# Side-chain requirements for an antibody Fv against YALI0F18403p

The site on the fungal protein YALI0F18403p posed a mixed chemical problem. Aliphatic side chains on its strands and loops lay among lysines and arginines, so a binder had to cover a nonpolar surface while accommodating positive charge.

Target sequence: MKIKIKTLIGKEIEMDVEPEDQISVLKEKIEELEGIPPAQQRLVFTGKQLQDEKTIAENKIEAGASLHLVLALRGGN

Starting Fv: VH: EVQLVESGGGLVQPGGSLRLSCAASGFDFEYYKMNWVRQAPGKGLEWVSWIVIILNVTYYADSVKGRFTISRDNAKNSLSLQMNSLRDEDTAVYYCARYAVDGFILSLDVWGQGTTVTVSS VL: DIQMTQSPSSVSASVGDRVTITCRASQGIDDDLAWYQQKPGKAPKFLIYAASRLKSGVPSRFSGSGSGTDFTLTISSLQPEDFATYYCLQDDGRTYTFGGGTKVEIK

Backbone model:
Amino acid sequence: MKIKIKTLIGKEIEMDVEPEDQISVLKEKIEELEGIPPAQQRLVFTGKQLQDEKTIAENKIEAGASLHLVLALRGGN
Amino acid sequence: EVQLVESGGGLVQPGGSLRLSCAASGFDFEYYKMNWVRQAPGKGLEWVSWIVIILNVTYYADSVKGRFTISRDNAKNSLSLQMNSLRDEDTAVYYCARYAVDGFILSLDVWGQGTTVTVSS
Amino acid sequence: DIQMTQSPSSVSASVGDRVTITCRASQGIDDDLAWYQQKPGKAPKFLIYAASRLKSGVPSRFSGSGSGTDFTLTISSLQPEDFATYYCLQDDGRTYTFGGGTKVEIK
């Protein structure tokens, strides 16, 4: 299914994901496209930060969903 | 206690220049997106500009593009707005505002008290 | 750019009244909408993010709803401290647009 990632600078990234994919896999796909290491990525959906070990389906992310990508503080969490 | 304190407002003639500053404290300044928002007397809020501090990426409302420059000084935890070619319609209270990127809040969560700019002959 | 149409521009109400304020976006913005309260001479106060989530410390009489283009702020039982101007804000990731504001004033 296709989803959108909105960045802090207004760039939108489209990508294909599967419901069983973990958020960590999504962050790896983002690194491949944008060069941002997963440790520096924070993904937000419906006002909630997404956890790496959860799946797309567990977060109730559906086709056409928009997620936000923000930068995480180094070493903090 | 996250705080933002604006300064540098004043009276200036049309065509003149002014530089606003915003002192930030209580948070890790370089990892935030920072904003200027203004409010003309008796009017609503108008977004002016943002900067994603760590990336040094900037964007401007069309009404100020080419005349205003947003910048930062990470060593001083300071945001600036250089305003050139000022016009009567730039008269406003100017607020510095932080765009929250920690946790799950994606909005302007902390505001300063504002600094007043008056452009008149 | 996205236009935000906020209505009404003002409302006269009494303490205890239910007040409903709406914002409509010129195109879909998902749930990327926030609500702010502003009293005269003060900076805006952040109330609601992601269309419906209350900031910690905001009274539960405030609620937000909507997604896509149509959004609502509701004050379920107006209190004396709620007489203020309210603004919605959309964030399309590139530009930010405030609604025109709704002044809630004493009847």

All structures and outcomes described here were computed rather than measured. Numbering is sequential along each chain; binder residues are marked VH or VL, and unmarked residues belong to the target.

Initially, VH covered the hydrophobic L8, I9, V44 and L73, while VL made mostly polar contacts around K6, T46 and H68. Each mutant was made from, and compared with, the current lead, beginning with this Fv.

## 1. VL D32→Y

VL D32, in CDR-L1, formed a salt bridge with K6 and a hydrogen bond to H68. With tyrosine in its place, predicted affinity fell. No reliable pose emerged, probably because a bulky neutral ring could not replace the carboxylate's interactions.

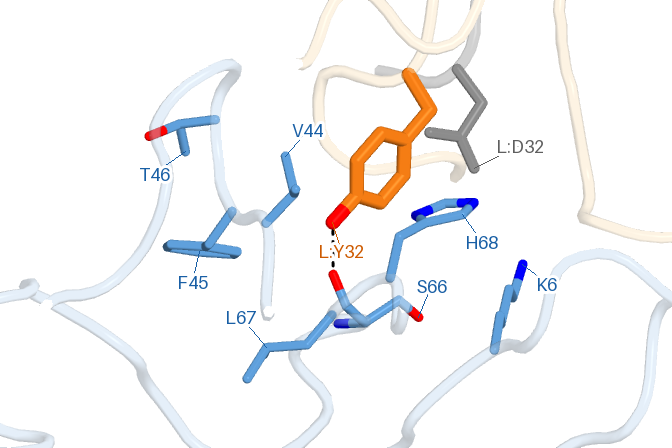
VL D32→Y, with the old side chain gray, the new one orange and target residues, including K6 and H68, blue. In every panel, a dashed line is a polar contact in that particular model; the text goes by what most predictions agree on, which may be fewer bonds.

## 2. VH K33→I + VL Y49→L

VH K33, in CDR-H1, hydrogen-bonded to the L8 backbone, while framework residue VL Y49 grazed G47. The calculation strongly disfavored the pair and could not place the Fv with confidence. Isoleucine's side chain cannot donate that hydrogen bond, a plausible cause, although neither change was isolated.

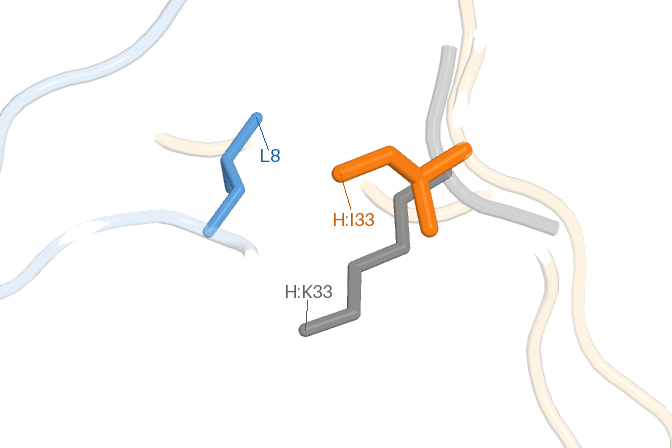
VH K33→I beside target L8, with the mutant superimposed on the earlier pose.

## 3. VL D30→G

VL D30, in CDR-L1, paired with K6 and hydrogen-bonded to S66. Removing its side chain left predicted affinity about the same. Glycine made no persistent contact, while VH Y31 gained packing against R74. This salt bridge appeared dispensable, perhaps because VL D32 also engaged K6.

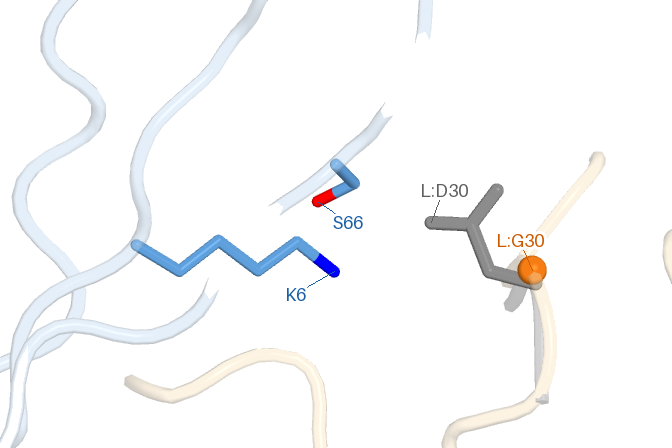
VL D30→G beside target K6 and S66.

## 4. VH V52→A + VH F104→L + VL D30→I

VH V52, in CDR-H2, rested against L8; VH F104, in CDR-H3, brushed V44 and G47 through Q49; and VL D30 engaged K6 and S66. Predicted affinity fell sharply, and the binding geometry was uncertain. Reduced coverage of L8 by alanine was one possible cause, inseparable from the other changes.

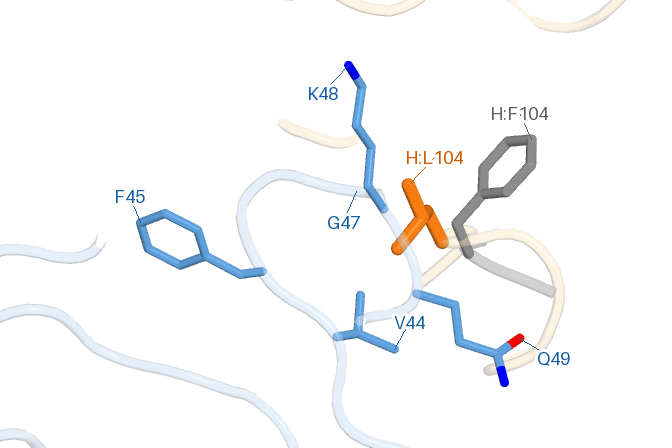
VH F104→L near target V44, K48 and Q49.

## 5. VL R53→N + VL G93→A

VL R53, in CDR-L2, bonded to the T46 backbone and contacted G47, but lay near the positively charged K48. VL G93, in CDR-L3, shared a backbone hydrogen bond with G10. The calculation favored this mutant, which became the current lead.

Asparagine only skimmed T46 and G47, and alanine had no stable contact, but VL D92 gained a salt bridge to K6. That bridge and relief of charge repulsion may together have outweighed the lost bonds.

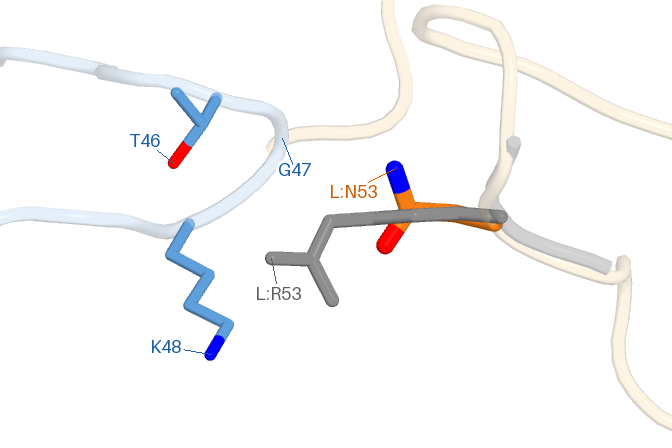
VL R53→N beside target T46, G47 and K48.

## 6. VH V57→A + VH F104→H

VH V57, in CDR-H2, lay against I9, and VH F104 now packed against V44, K48 and Q49. The mutant was disfavored by the calculation and yielded no dependable pose. Both changes reduced hydrophobicity, which probably suited I9 and V44 poorly.

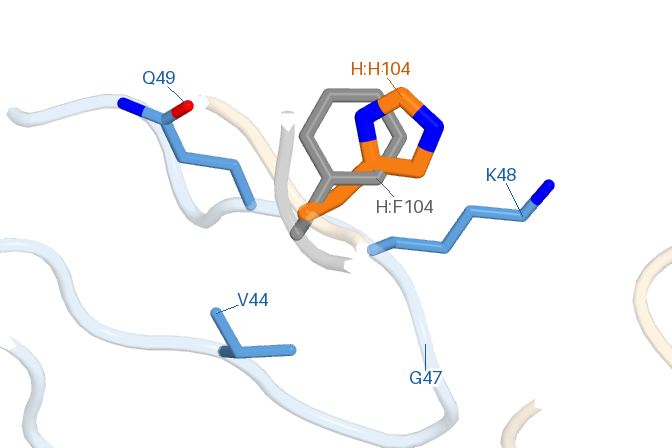
VH F104→H near target V44, K48 and Q49.

## 7. VL N53→D + VL R94→Q

VL N53 lightly touched T46 and G47, and VL R94, in CDR-L3, rested on G10. Together, the replacements lowered predicted affinity.

Aspartate found no lasting partner, while glutamine kept the G10 contact and bonded to the I9 backbone. VH F104 shifted from K48 to R42. These contacts did not clearly explain the decline.

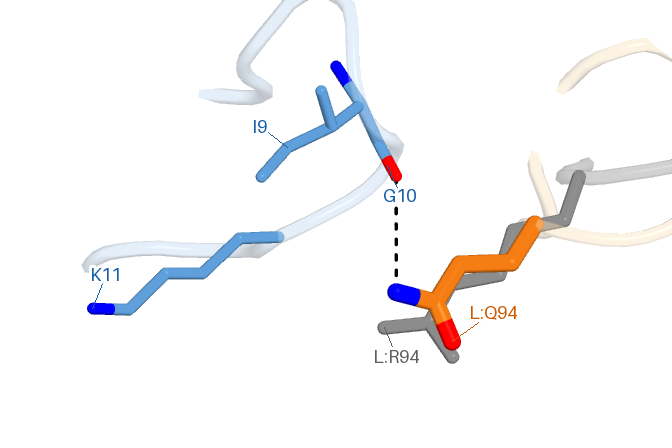
VL R94→Q beside target I9, G10 and K11.

## 8. VL D30→N + VL D31→Y + VL Y49→L

VL D30 engaged K6 and S66, its neighbor VL D31 grazed T46, and VL Y49 lay against G47. Predicted affinity was essentially unchanged, and the changes were not kept.

The new tyrosine packed against F45, T46 and H68 and bonded to the T46 and S66 backbones. However, asparagine retained only packing with S66, and leucine scarcely reached G47. Gains and losses may have cancelled.

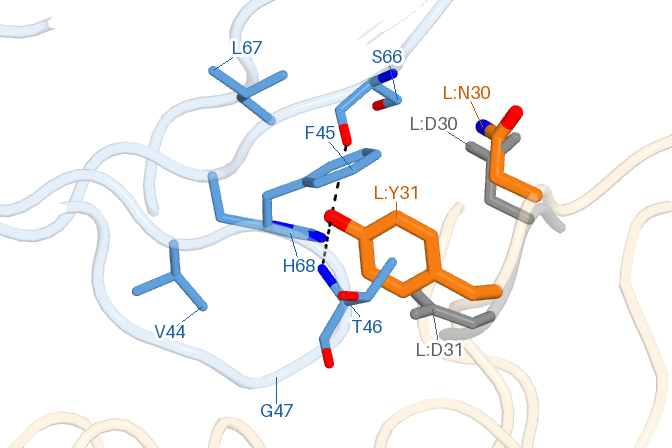
VL D30→N + VL D31→Y near target F45, T46, S66 and H68.

## 9. VL D30→Y

Tyrosine next replaced VL D30, which still bridged to K6 and bonded to S66. Predicted affinity rose, making this mutant the current lead.

The tyrosine lay against S66 and hydrogen-bonded to K4, while VL D92 and VL R94 gained backbone-mediated bonds with K6 and I9, respectively. Since glycine had been neutral here, the benefit probably came from adding tyrosine rather than removing charge.

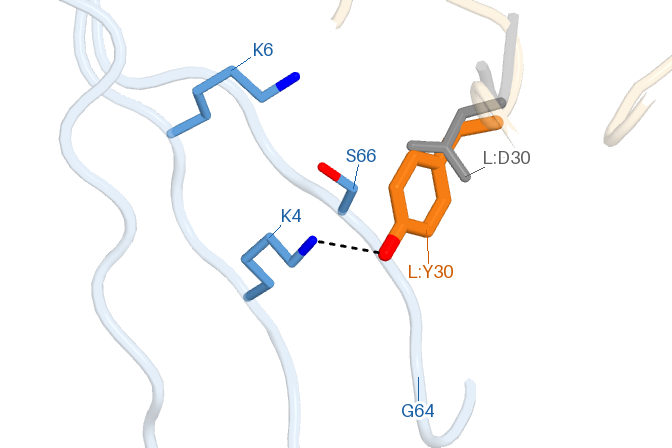
VL D30→Y beside target K4, K6 and S66.

## 10. VH V57→S + VH L106→I + VL Y30→G

VH V57 contacted I9; VH L106, in CDR-H3, covered V44, H68 and V70; and VL Y30 met K4 and S66. The combination was heavily disfavored by the calculation, with no convincing pose. Disturbing three separate packing sites probably mattered, but their shares were unresolved.

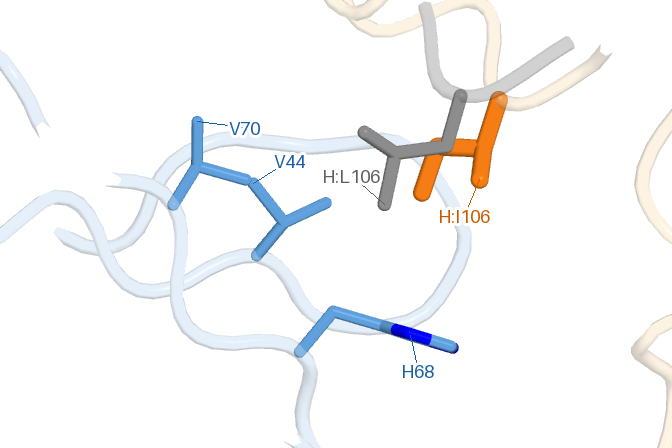
VH L106→I beside target V44, H68 and V70.

## 11. VH Y99→F + VH F104→L

Within CDR-H3, VH Y99 contacted L8, and VH F104 contacted R42, V44 and Q49. Predicted affinity dropped.

Phenylalanine preserved the L8 contact and VH V101 gained a backbone bond to R42, but leucine settled against G47, K48 and Q49, away from V44. Either that displacement or the missing tyrosine hydroxyl could have been responsible.

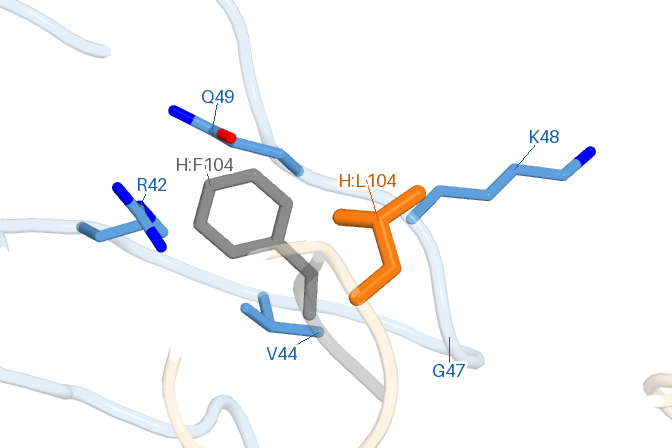
VH F104→L among target R42, V44, G47, K48 and Q49.

## 12. VH Y32→D + VH F104→L + VL D92→Q

VH Y32, in CDR-H1, had no consistent target contact. VH F104 lay against R42, V44 and Q49, and VL D92 held K6 through a salt bridge and a backbone hydrogen bond. Predicted affinity rose greatly, and all three changes entered the current lead.

Leucine this time kept the phenylalanine's partners and reached V70, as did VH V101. Glutamine retained the backbone bond and exchanged the salt bridge for a hydrogen bond to E12, while VL Y30 lost its bond to K4. VH D32 made no steady contact, though its charge may have complemented the basic site from a distance. Leucine's different placement in mutant 11 suggested that its fit depended on context, and no single change could be credited.

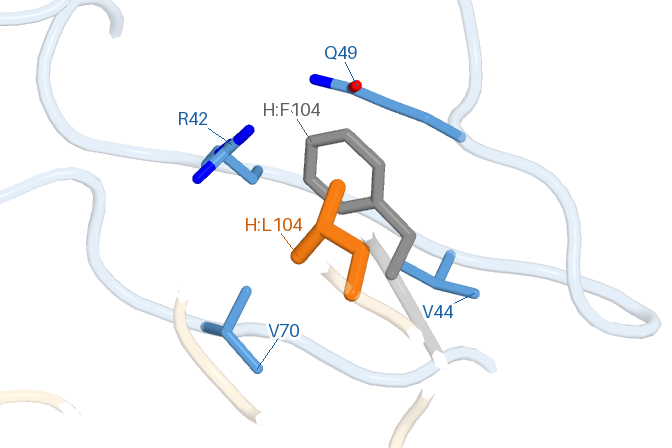
VH F104→L among target R42, V44, Q49 and V70.

## 13. VH I53→L + VH L106→I

VH I53, in CDR-H2, lacked a stable contact, whereas VH L106 covered V44 and H68. The calculation strongly disfavored this exchange of isomers.

VH L53 remained unengaged and VH I106 kept both partners, but VH L104 lost R42 and V44, suggesting a disturbance within CDR-H3.

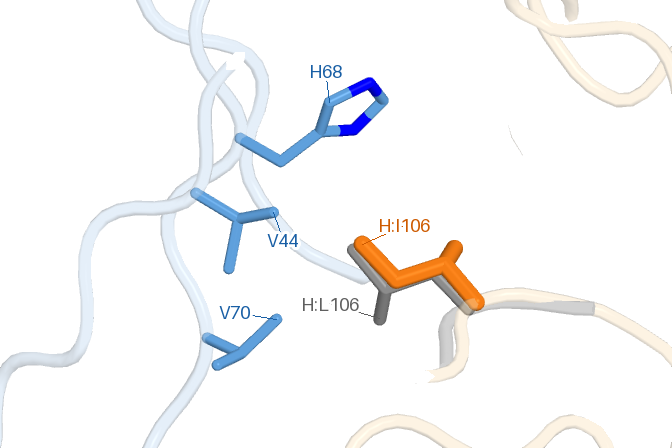
VH L106→I near target V44, H68 and V70.

## 14. VL Y30→L

VL Y30 now packed only against S66. Substituting leucine lowered predicted affinity. The S66 contact persisted and VL Y49 gained one with G47, so the contacts offered no clear explanation. A flat ring may simply have fitted this surface better.

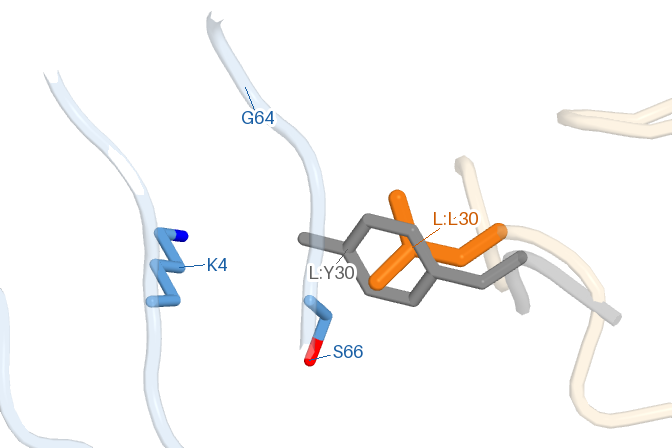
VL Y30→L beside target K4, G64 and S66.

## 15. VH L104→N + VL N53→W + VL R94→T

VH L104 contacted R42, V44, Q49 and V70. VL N53 now bonded to the T46 backbone, and VL R94 bonded to the I9 backbone while resting on G10. Predicted affinity fell steeply.

Asparagine moved to G47 and K48, where tryptophan also packed while keeping the T46 bond. Threonine retained only G10. Uncovering V44 and V70 and losing the I9 bond were plausible contributors.

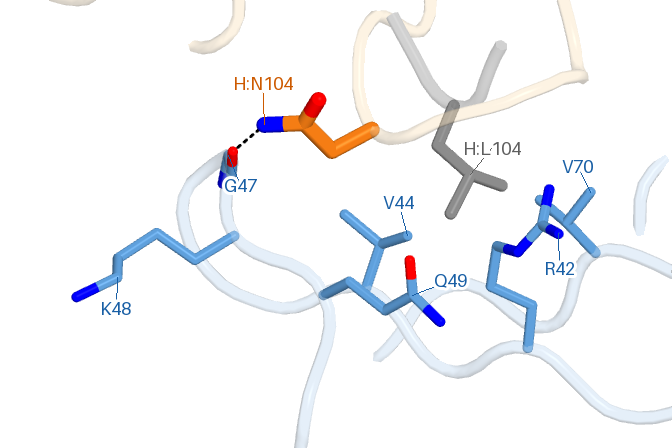
VH L104→N near target V44, G47, K48 and V70.

## 16. VH L106→I

VH L106, against V44 and H68, was now changed alone. The result was a large fall in predicted affinity.

As in mutant 13, isoleucine kept both contacts while VH L104 lost R42 and V44, so this change sufficed to produce that pattern. Branching closer to the backbone probably altered how the loop lay on the target.

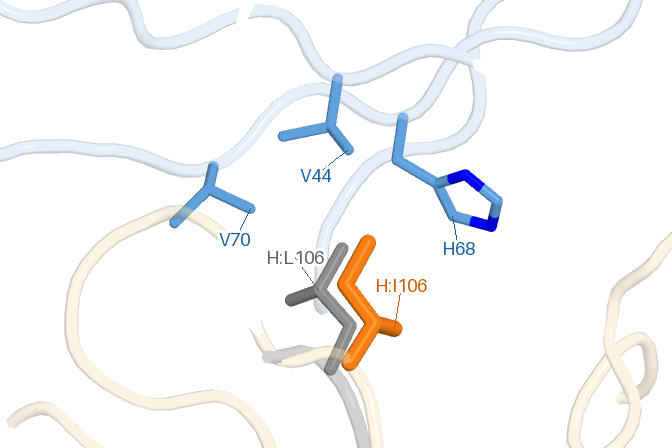
VH L106→I with target V44, H68 and V70.

## 17. VH K33→F

VH K33 both packed against L8 and hydrogen-bonded to its backbone. Phenylalanine was strongly disfavored by the calculation, and no trustworthy pose was obtained. Consistent with mutant 2, the position appeared to need a slender hydrogen-bond donor, despite its hydrophobic partner.

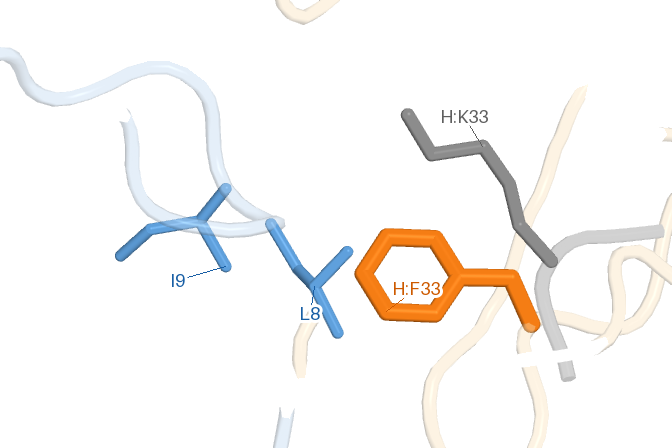
VH K33→F beside target L8 and I9.

## The resulting design and its interface

Mutant 12 was the best design overall, with a confidently modelled interface and predicted affinity far above that of the start. It carried VH Y32→D + VH F104→L + VL D30→Y + VL R53→N + VL D92→Q + VL G93→A.

Final Fv: VH: EVQLVESGGGLVQPGGSLRLSCAASGFDFEYDKMNWVRQAPGKGLEWVSWIVIILNVTYYADSVKGRFTISRDNAKNSLSLQMNSLRDEDTAVYYCARYAVDGLILSLDVWGQGTTVTVSS VL: DIQMTQSPSSVSASVGDRVTITCRASQGIYDDLAWYQQKPGKAPKFLIYAASNLKSGVPSRFSGSGSGTDFTLTISSLQPEDFATYYCLQDQARTYTFGGGTKVEIK

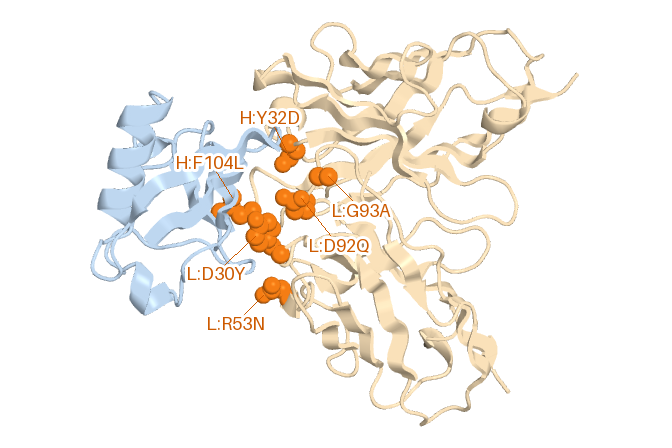
The final complex, with the target pale blue, the binder pale orange and side chains differing from the start as orange spheres.

The predictions favored a hydrophobic center supplied by VH. VH V52, VH Y99 and VH V101 covered L8, VH W50 and VH V57 covered I9, and VH Y31 and VH I54 covered L73. Over V44, leucine was clearly preferred to isoleucine at VH 106, whereas leucine at VH 104 was favored in only one combination.

Around this center, the favored design placed polar groups precisely: VH K33 at the L8 backbone, VL D32 at K6 and H68, and VH D102, which was never varied, at R42 and R74. Tyrosine fared best at VL 30, and neutral amides at VL 53 and VL 92 belonged to favored combinations.

The calculations argued against hydrophobic replacements for VH K33, an aromatic ring in place of VL D32 and β-branching at VH 106. Less directly, since only combined changes tested them, they also argued against smaller or more polar side chains over L8, I9 and V44.